# Designing an antibody Fv against a spider acetoacetyl-CoA synthetase

The target is acetoacetyl-CoA synthetase from Entelegynae, a group of spiders, and the sequence used may be a single domain of the enzyme. The site combines helices and loops near the C-terminus with a short strand and a loop from earlier in the chain. All structures and binding effects described here are computed, and none has been measured in the laboratory.

Target sequence: MLKQYGDTLSPDDIYIAIDHIKELKDYICVCQDSVCDDPRNILFVQLKKGCAFTPEVKEEIKKSIQQELSAISVPEVIMEVPGIPRNINNKRMESLVKKIVMTNAIPEVTNIRNPDCLKYFCDIPEIVNYK

Starting Fv: VH: QVQLLESGGKLVKPGGSLRLSCAASGFTFSTYGMIWIRQAPGKGLEWISYINSDGSKIIYADSLMGRFTISRDNAKNSLYLQMNSLRTEDTAVYYCARRMGNLDALSKYPGPILHWGQGTLVTVSS VL: DIVMTQSPLSLPVTPGEPASISCRSSQSLEDSDDNDRLEWYLQKPGQSPQLLIYLASIRYSGVPDRFSGSGSGTDFTLKISRVEAEDAGVYYCMQSLQYPQTFGGGTKVEIK

Here is the predicted structure of the unmutated complex.
Amino acid sequence: MLKQYGDTLSPDDIYIAIDHIKELKDYICVCQDSVCDDPRNILFVQLKKGCAFTPEVKEEIKKSIQQELSAISVPEVIMEVPGIPRNINNKRMESLVKKIVMTNAIPEVTNIRNPDCLKYFCDIPEIVNYK
Amino acid sequence: QVQLLESGGKLVKPGGSLRLSCAASGFTFSTYGMIWIRQAPGKGLEWISYINSDGSKIIYADSLMGRFTISRDNAKNSLYLQMNSLRTEDTAVYYCARRMGNLDALSKYPGPILHWGQGTLVTVSS
Amino acid sequence: DIVMTQSPLSLPVTPGEPASISCRSSQSLEDSDDNDRLEWYLQKPGQSPQLLIYLASIRYSGVPDRFSGSGSGTDFTLKISRVEAEDAGVYYCMQSLQYPQTFGGGTKVEIK
């Protein structure tokens, strides 16, 4: 589940809100827990080939989530990654990404279609330094 | 925080041998592939060797001609480069480096080189 | 081995002006997932190299947005939209498609 202020917020709520944005190929949203700071939501996006992650794309993502859900549902972090991990049934692996975000390490994993993308969720200073 | 500290660089005569060490901390060393890269004074970067997390896969640049041996000791969090039959063209700063992300056996492709040590200077001169 | 060729070798730049660096590979760097496996590094004077761009176009976290990477296949470009004094140093491209990984010869950016 994602961080929220009231009713339940799920990753699927975010995905439905942004699925119309043509620049995006795929995306995954997870909650980063913290000892010192509040939990926060991180939205990772993969762009279609030939598209760039511009401030305009980032603002469209924010506006779409705000319009479909609420201003407080907008993830605190939105960043580009080259791929989104999916299992052999083509389902997003949110639990895996959350574990990598929380530990900065790739756990042992099976039944993943695209394991090469996992390294790009590691060693992100904004994520690693959030305490 | 990730730290890589090379040591062992010194002046050595041609034909000599030298062993470089790299002490690693701030990450689970045994799950990462490691790289040696060198840079001759005033020259560009040259990738020289790779060793995967358990040492089962080792690759050298052809230019080394079998004179160098990469190894690791995961119990000591250390990476090594044994250099034999040294030549003047081996004079360089030698960098220990770590790739982005762990568990290199999961990845078909090499990754970006993210963390670099400060380097240790090897001078091969008469 | 994949040969990486950079141009120019030296690039004097006035602060505030754009800069463009070219990198060409001896074979396509496109992988089976349609990613171009090309990185850009900056080595500032007296420092170890640092990662700027990976997969041809993705900025590493904390890299200013004045840096942009583009290109595909065998031809790649790093652009700096408005050069700052801290951007001085030697820029290297590197392919990450296969072992051994190989660097370009470097482009020295000098601030005039």

HC and LC mark the binder's heavy and light chains, each numbered sequentially and not by an antibody scheme.

In the starting model, CDR-H3 lies along target residues Asp116, Lys119, Tyr120 and Asp123 and reaches Ile106, with HC Arg98 forming a salt bridge to Asp123. CDR-L2 covers target Glu80, Pro82, Tyr120 and Pro125. From CDR-L1, LC Glu30 pairs with target Lys49 and LC Arg37 with target Asp116.

## Step 1: HC L114G + LC I58M

HC L114G + LC I58M is predicted to impair binding severely. HC Leu114 rests against target Asp123, and glycine, with no side chain, gives up that contact. LC Met58 keeps the isoleucine's contacts with target Glu80 and Pro82 and adds Val81.

HC Tyr32 gains a hydrogen bond to target Asp123, but HC Gly101, Asn102 and Tyr109 lose theirs to the target. Glycine may loosen the base of CDR-H3, though the methionine could share the blame.

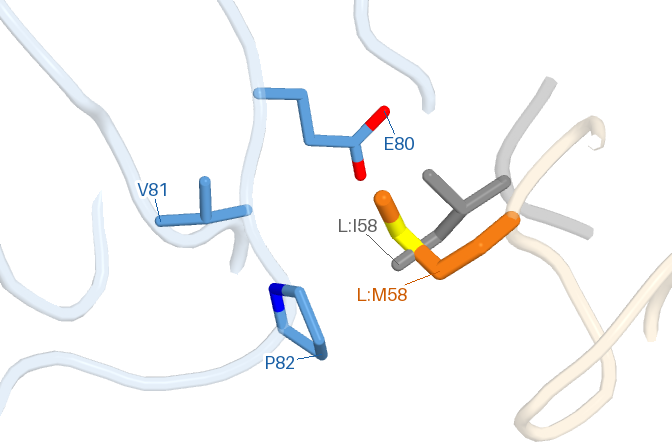
LC I58M beside target Glu80, Val81 and Pro82, with the old side chain gray, the new one orange and the target's residues blue. Only one of the repeated predictions is pictured each time, with dashes for its possible hydrogen bonds; the description keeps to bonds found in a majority of the models.

## Step 2: HC Y109Q + LC S61A

With HC Y109Q + LC S61A, the modelled interaction gets much weaker. The backbone of HC Tyr109 hydrogen-bonds to target Lys119, whereas glutamine only grazes Asp116 and Lys119. LC Ala61 retains little of the serine's contact with target Pro125, and LC Arg37 loses its hydrogen bond to target Tyr120. Glutamine has the same backbone atoms as tyrosine, so the lost bond at HC 109 suggests that the loop sits differently.

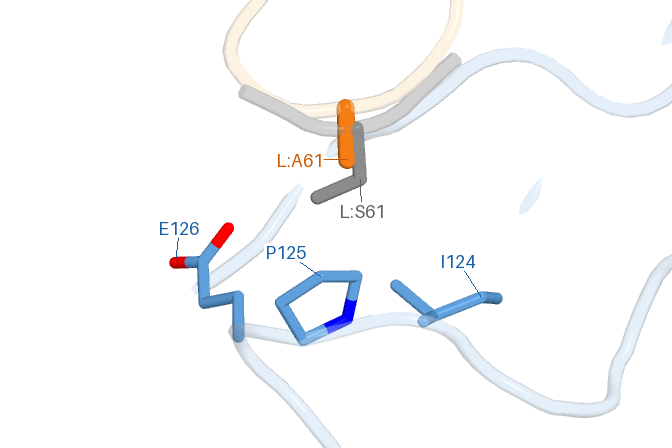
LC S61A near target Ile124, Pro125 and Glu126.

## Step 3: HC Y32Q + LC I58N

HC Y32Q + LC I58N comes out far behind in the prediction. HC Tyr32 only brushes target Asn104, and glutamine makes no lasting contact. LC Asn58 stays against target Glu80 but loses Pro82, whose nonpolar ring is probably better matched by isoleucine than by an amide. A new salt bridge from LC Asp34 to target Lys49 does not make up the difference.

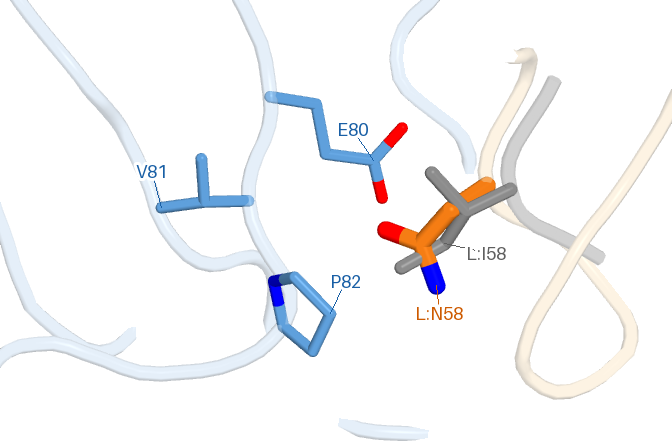
LC I58N with target Glu80, Val81 and Pro82.

## Step 4: LC L55R + LC Y60L

LC L55R + LC Y60L is expected to hurt badly, and the model can no longer place the binder reliably. LC Leu55 normally sits against target Pro82 and Tyr120, a largely nonpolar patch where arginine's charge may be hard to accommodate. LC Tyr60 covers target Pro125 and hydrogen-bonds to the backbone of Asp123, which a leucine side chain cannot do. Either mutation could account for the result.

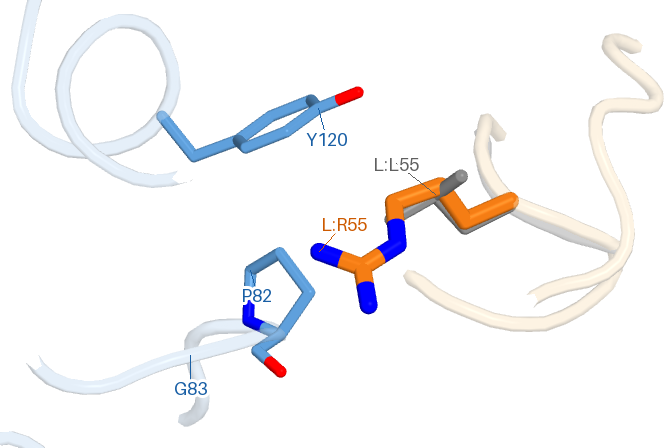
LC L55R, with the variant laid onto the earlier design's pose, near target Pro82, Gly83 and Tyr120.

## Step 5: HC G111W + HC P112F

Predicted binding falls sharply with HC G111W + HC P112F. Beforehand, HC Gly111 lightly touches target Lys119 and HC Pro112 lies against target Tyr120. The variant has no dependable pose from which to read new contacts. Adjacent aromatic rings may be too bulky here, and replacing both glycine and proline could reshape the loop.

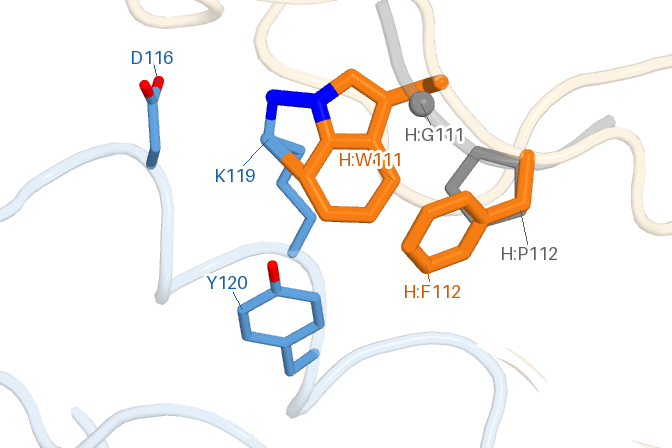
HC G111W + HC P112F beside target Asp116, Lys119 and Tyr120.

## Step 6: LC Y54D + LC S61N

LC Y54D + LC S61N leaves predicted binding about the same. The framework residue LC Tyr54 contacts target Pro82 and Tyr120; aspartate gives up Pro82 but stays against Tyr120 and hydrogen-bonds to it. LC Asn61 keeps the contact with target Pro125 and adds a hydrogen bond to the backbone of Asp123.

In CDR-H3, HC Lys108 gains a backbone hydrogen bond to target Asp116, while HC Gly101, Asn102 and Ser107 lose bonds. Gains and losses appear to cancel, and the starting Fv remains the best design so far.

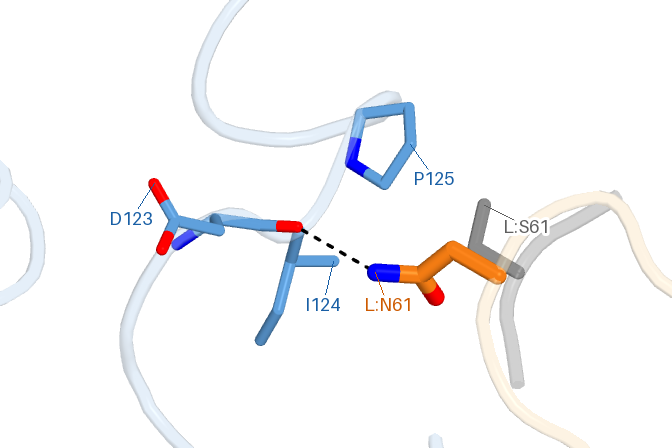
LC S61N with target Asp123, Ile124 and Pro125, the old binder laid onto the new pose.

## Step 7: HC N102L + LC I58A

The modelled interaction weakens greatly with HC N102L + LC I58A, and the binder's placement becomes uncertain. HC Asn102 touches target Ala105 and Ile106 and hydrogen-bonds to the Ile106 backbone; leucine has no polar group to do the same. At LC 58, alanine is probably too short to span target Glu80 and Pro82 as isoleucine does.

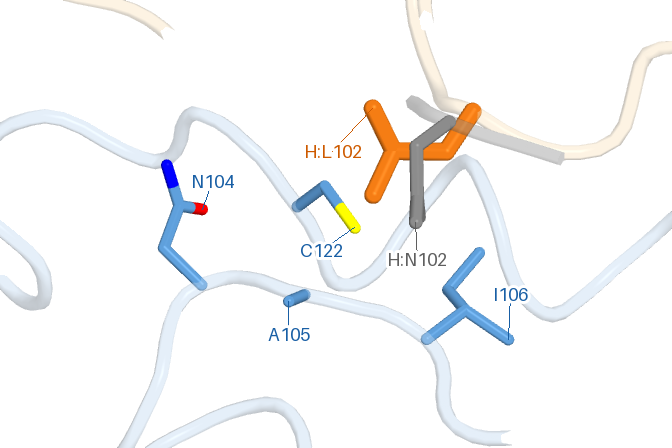
HC N102L among target Asn104, Ala105, Ile106 and Cys122.

## Step 8: HC I58K + HC M100W

HC I58K + HC M100W is predicted to improve binding. HC 58 has no stable contact with the target as either isoleucine or lysine. HC Met100 rests on target Lys119 and Tyr120, whereas tryptophan lies against Tyr120 and Asp123 and hydrogen-bonds to the backbone at Lys119 and Cys122.

Tryptophan offers a broad, rigid surface and a ring NH, both of which methionine lacks. That makes it the likelier source of the gain, although it is not tested alone. HC Tyr109 loses its backbone bond to target Lys119. Both mutations are carried forward.

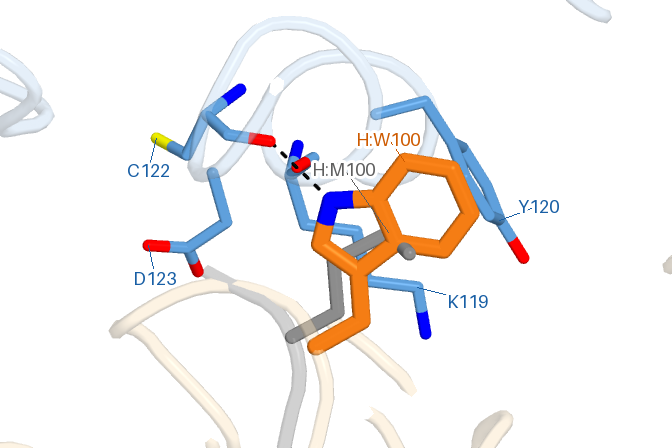
HC M100W with target Lys119, Tyr120, Cys122 and Asp123.

## Step 9: HC L103Y + LC N35H

Adding HC L103Y + LC N35H makes the modelled interaction stronger. HC Tyr103 keeps the leucine's contact with target Ile106 and extends to Pro115. LC Asn35 makes no lasting contact, but histidine settles against target Pro82 and hydrogen-bonds to its backbone. Flat rings often sit well against proline, so either mutation may contribute. Both join the best design so far.

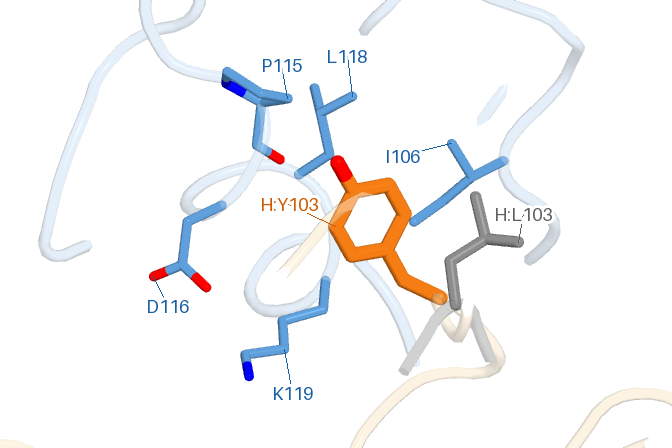
HC L103Y near target Ile106, Pro115, Asp116, Leu118 and Lys119.

## Step 10: HC A105P + HC P112I

HC A105P + HC P112I comes out ahead in the prediction. HC 105 has no steady contact before or after, though proline may stiffen CDR-H3. HC Ile112 lies against target Tyr120 as the proline did, and its branched side chain may fit the ring better.

LC Ser61 gains a hydrogen bond to the backbone of target Glu126, while HC Gly101 and Ser107 lose theirs to target Asp123 and Asp116. These contacts do not clearly explain the gain. Both mutations are kept.

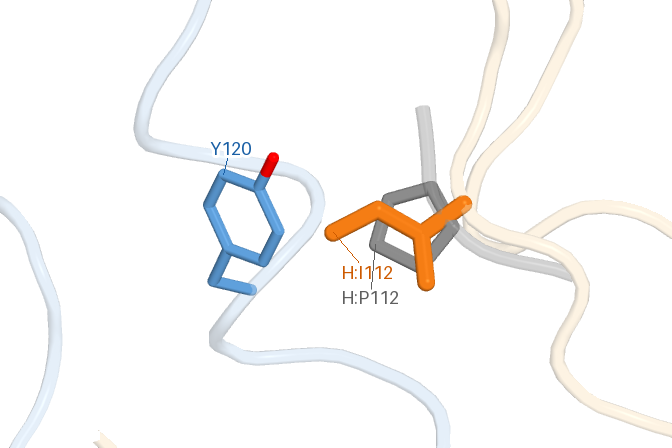
HC P112I beside target Tyr120.

## Step 11: HC I112L + LC D36H

HC I112L + LC D36H is expected to hurt binding. Leucine is the same size as isoleucine but branches farther from the backbone, and at HC 112 it only skims target Tyr120. LC Asp36 forms a salt bridge with target Lys49 in the best design so far, and histidine, lacking the negative charge, loses contact. The HC Gly101 backbone bond to target Asp123 returns without offsetting these losses.

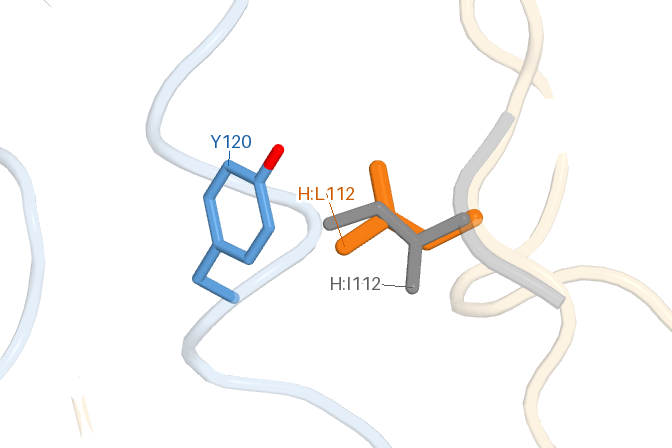
HC I112L beside target Tyr120.

## Step 12: LC D33W + LC S57I

The prediction puts LC D33W + LC S57I behind the best design so far. LC Asp33 sits near the like charge of target Asp116; tryptophan removes that pairing and lies against Asn114 and Asp116. LC 57 trades a faint contact with target Glu80 for one with Cys51, and HC Gly101 again bonds to target Asp123. The contacts do not explain the decline, though leaving hydrophobic side chains partly exposed could be costly.

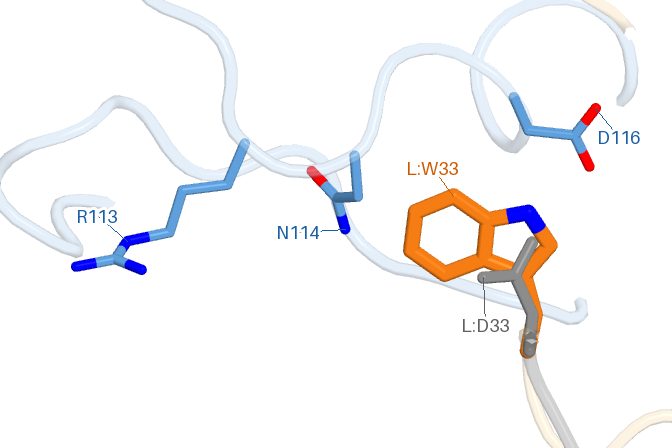
LC D33W near target Arg113, Asn114 and Asp116.

## Step 13: LC R37P + LC I58V

LC R37P + LC I58V is predicted to impair binding greatly. By now LC Arg37 only grazes target Tyr120, and proline makes no stable contact. The shorter LC Val58 keeps target Glu80 but loses Pro82.

LC His35 also leaves target Pro82, and LC Ser61 loses target Pro125 and Glu126, although the HC Gly101 bond to Asp123 reappears. Such scattered losses suggest that the light chain sits less well, perhaps because proline distorts CDR-L1.

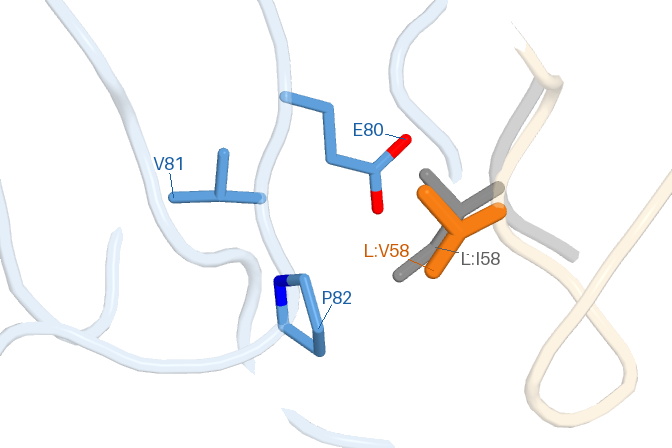
LC I58V with target Glu80, Val81 and Pro82.

## Step 14: HC W100Q + LC E30Y

The modelled interaction becomes far weaker with HC W100Q + LC E30Y. HC Gln100 keeps none of the tryptophan's contacts with target Lys119, Tyr120, Cys122 and Asp123, and uncharged LC Tyr30 loses the salt bridge to target Lys49. The binder shifts position, and LC Ser61 loses its bond to target Glu126. This fits an anchoring role for the tryptophan, the glutamate or both.

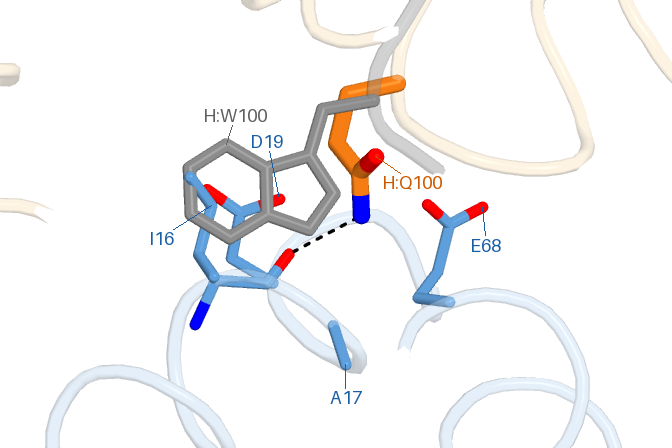
HC W100Q with target Ile16, Ala17, Asp19 and Glu68, the old binder laid onto the new pose.

## The final design

The best design overall comes from step 10 and carries HC I58K + HC M100W + HC L103Y + HC A105P + HC P112I + LC N35H. It is predicted to bind far better than the starting Fv, with a confidently modelled interface.

Final Fv: VH: QVQLLESGGKLVKPGGSLRLSCAASGFTFSTYGMIWIRQAPGKGLEWISYINSDGSKKIYADSLMGRFTISRDNAKNSLYLQMNSLRTEDTAVYYCARRWGNYDPLSKYPGIILHWGQGTLVTVSS VL: DIVMTQSPLSLPVTPGEPASISCRSSQSLEDSDDHDRLEWYLQKPGQSPQLLIYLASIRYSGVPDRFSGSGSGTDFTLKISRVEAEDAGVYYCMQSLQYPQTFGGGTKVEIK

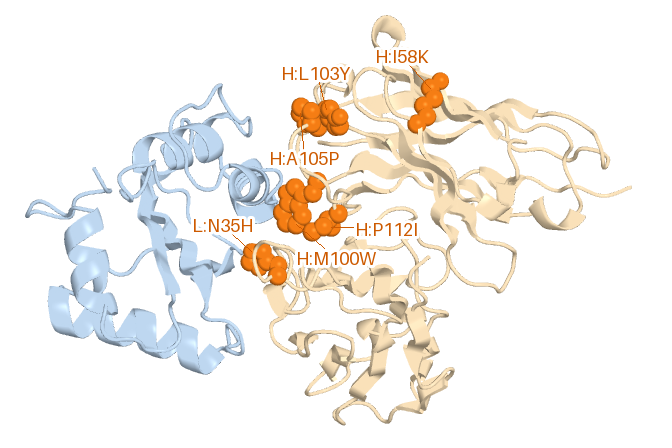
The whole final complex, with the target pale blue, the binder pale orange and the side chains that differ from the start shown as orange spheres.

## What this target wants from a binder

The predictions favor close cover of target Tyr120 and Pro82, with polar contacts around them. Because mutations come in pairs, each preference is an inference.

In CDR-H3, they favor tryptophan at HC 100, able both to cover target Tyr120 and to bond to the nearby backbone. Isoleucine suits HC 112, while HC Arg98 and Leu114 hold target Asp123. HC Tyr103 and Pro105 arrive with predicted gains, but neither is among the main contacts in the final model.

On the light chain, LC His35, Tyr54, Leu55 and Ile58 surround target Pro82, and every variant replacing LC Ile58 fares far worse in the prediction. LC Arg59, Tyr60 and Ser61 hydrogen-bond to the target backbone at Phe53, Asp123 and Glu126, respectively. Target Lys49 calls for acidic partners, supplied by LC Glu30, Asp34 and Asp36. LC 54 and 61 tolerate aspartate and asparagine together, with no predicted gain.

The predictions argue against removing the acids facing target Lys49, placing arginine at LC 55, crowding HC 111 and 112 with aromatics, or introducing glycine at HC 114 or proline at LC 37.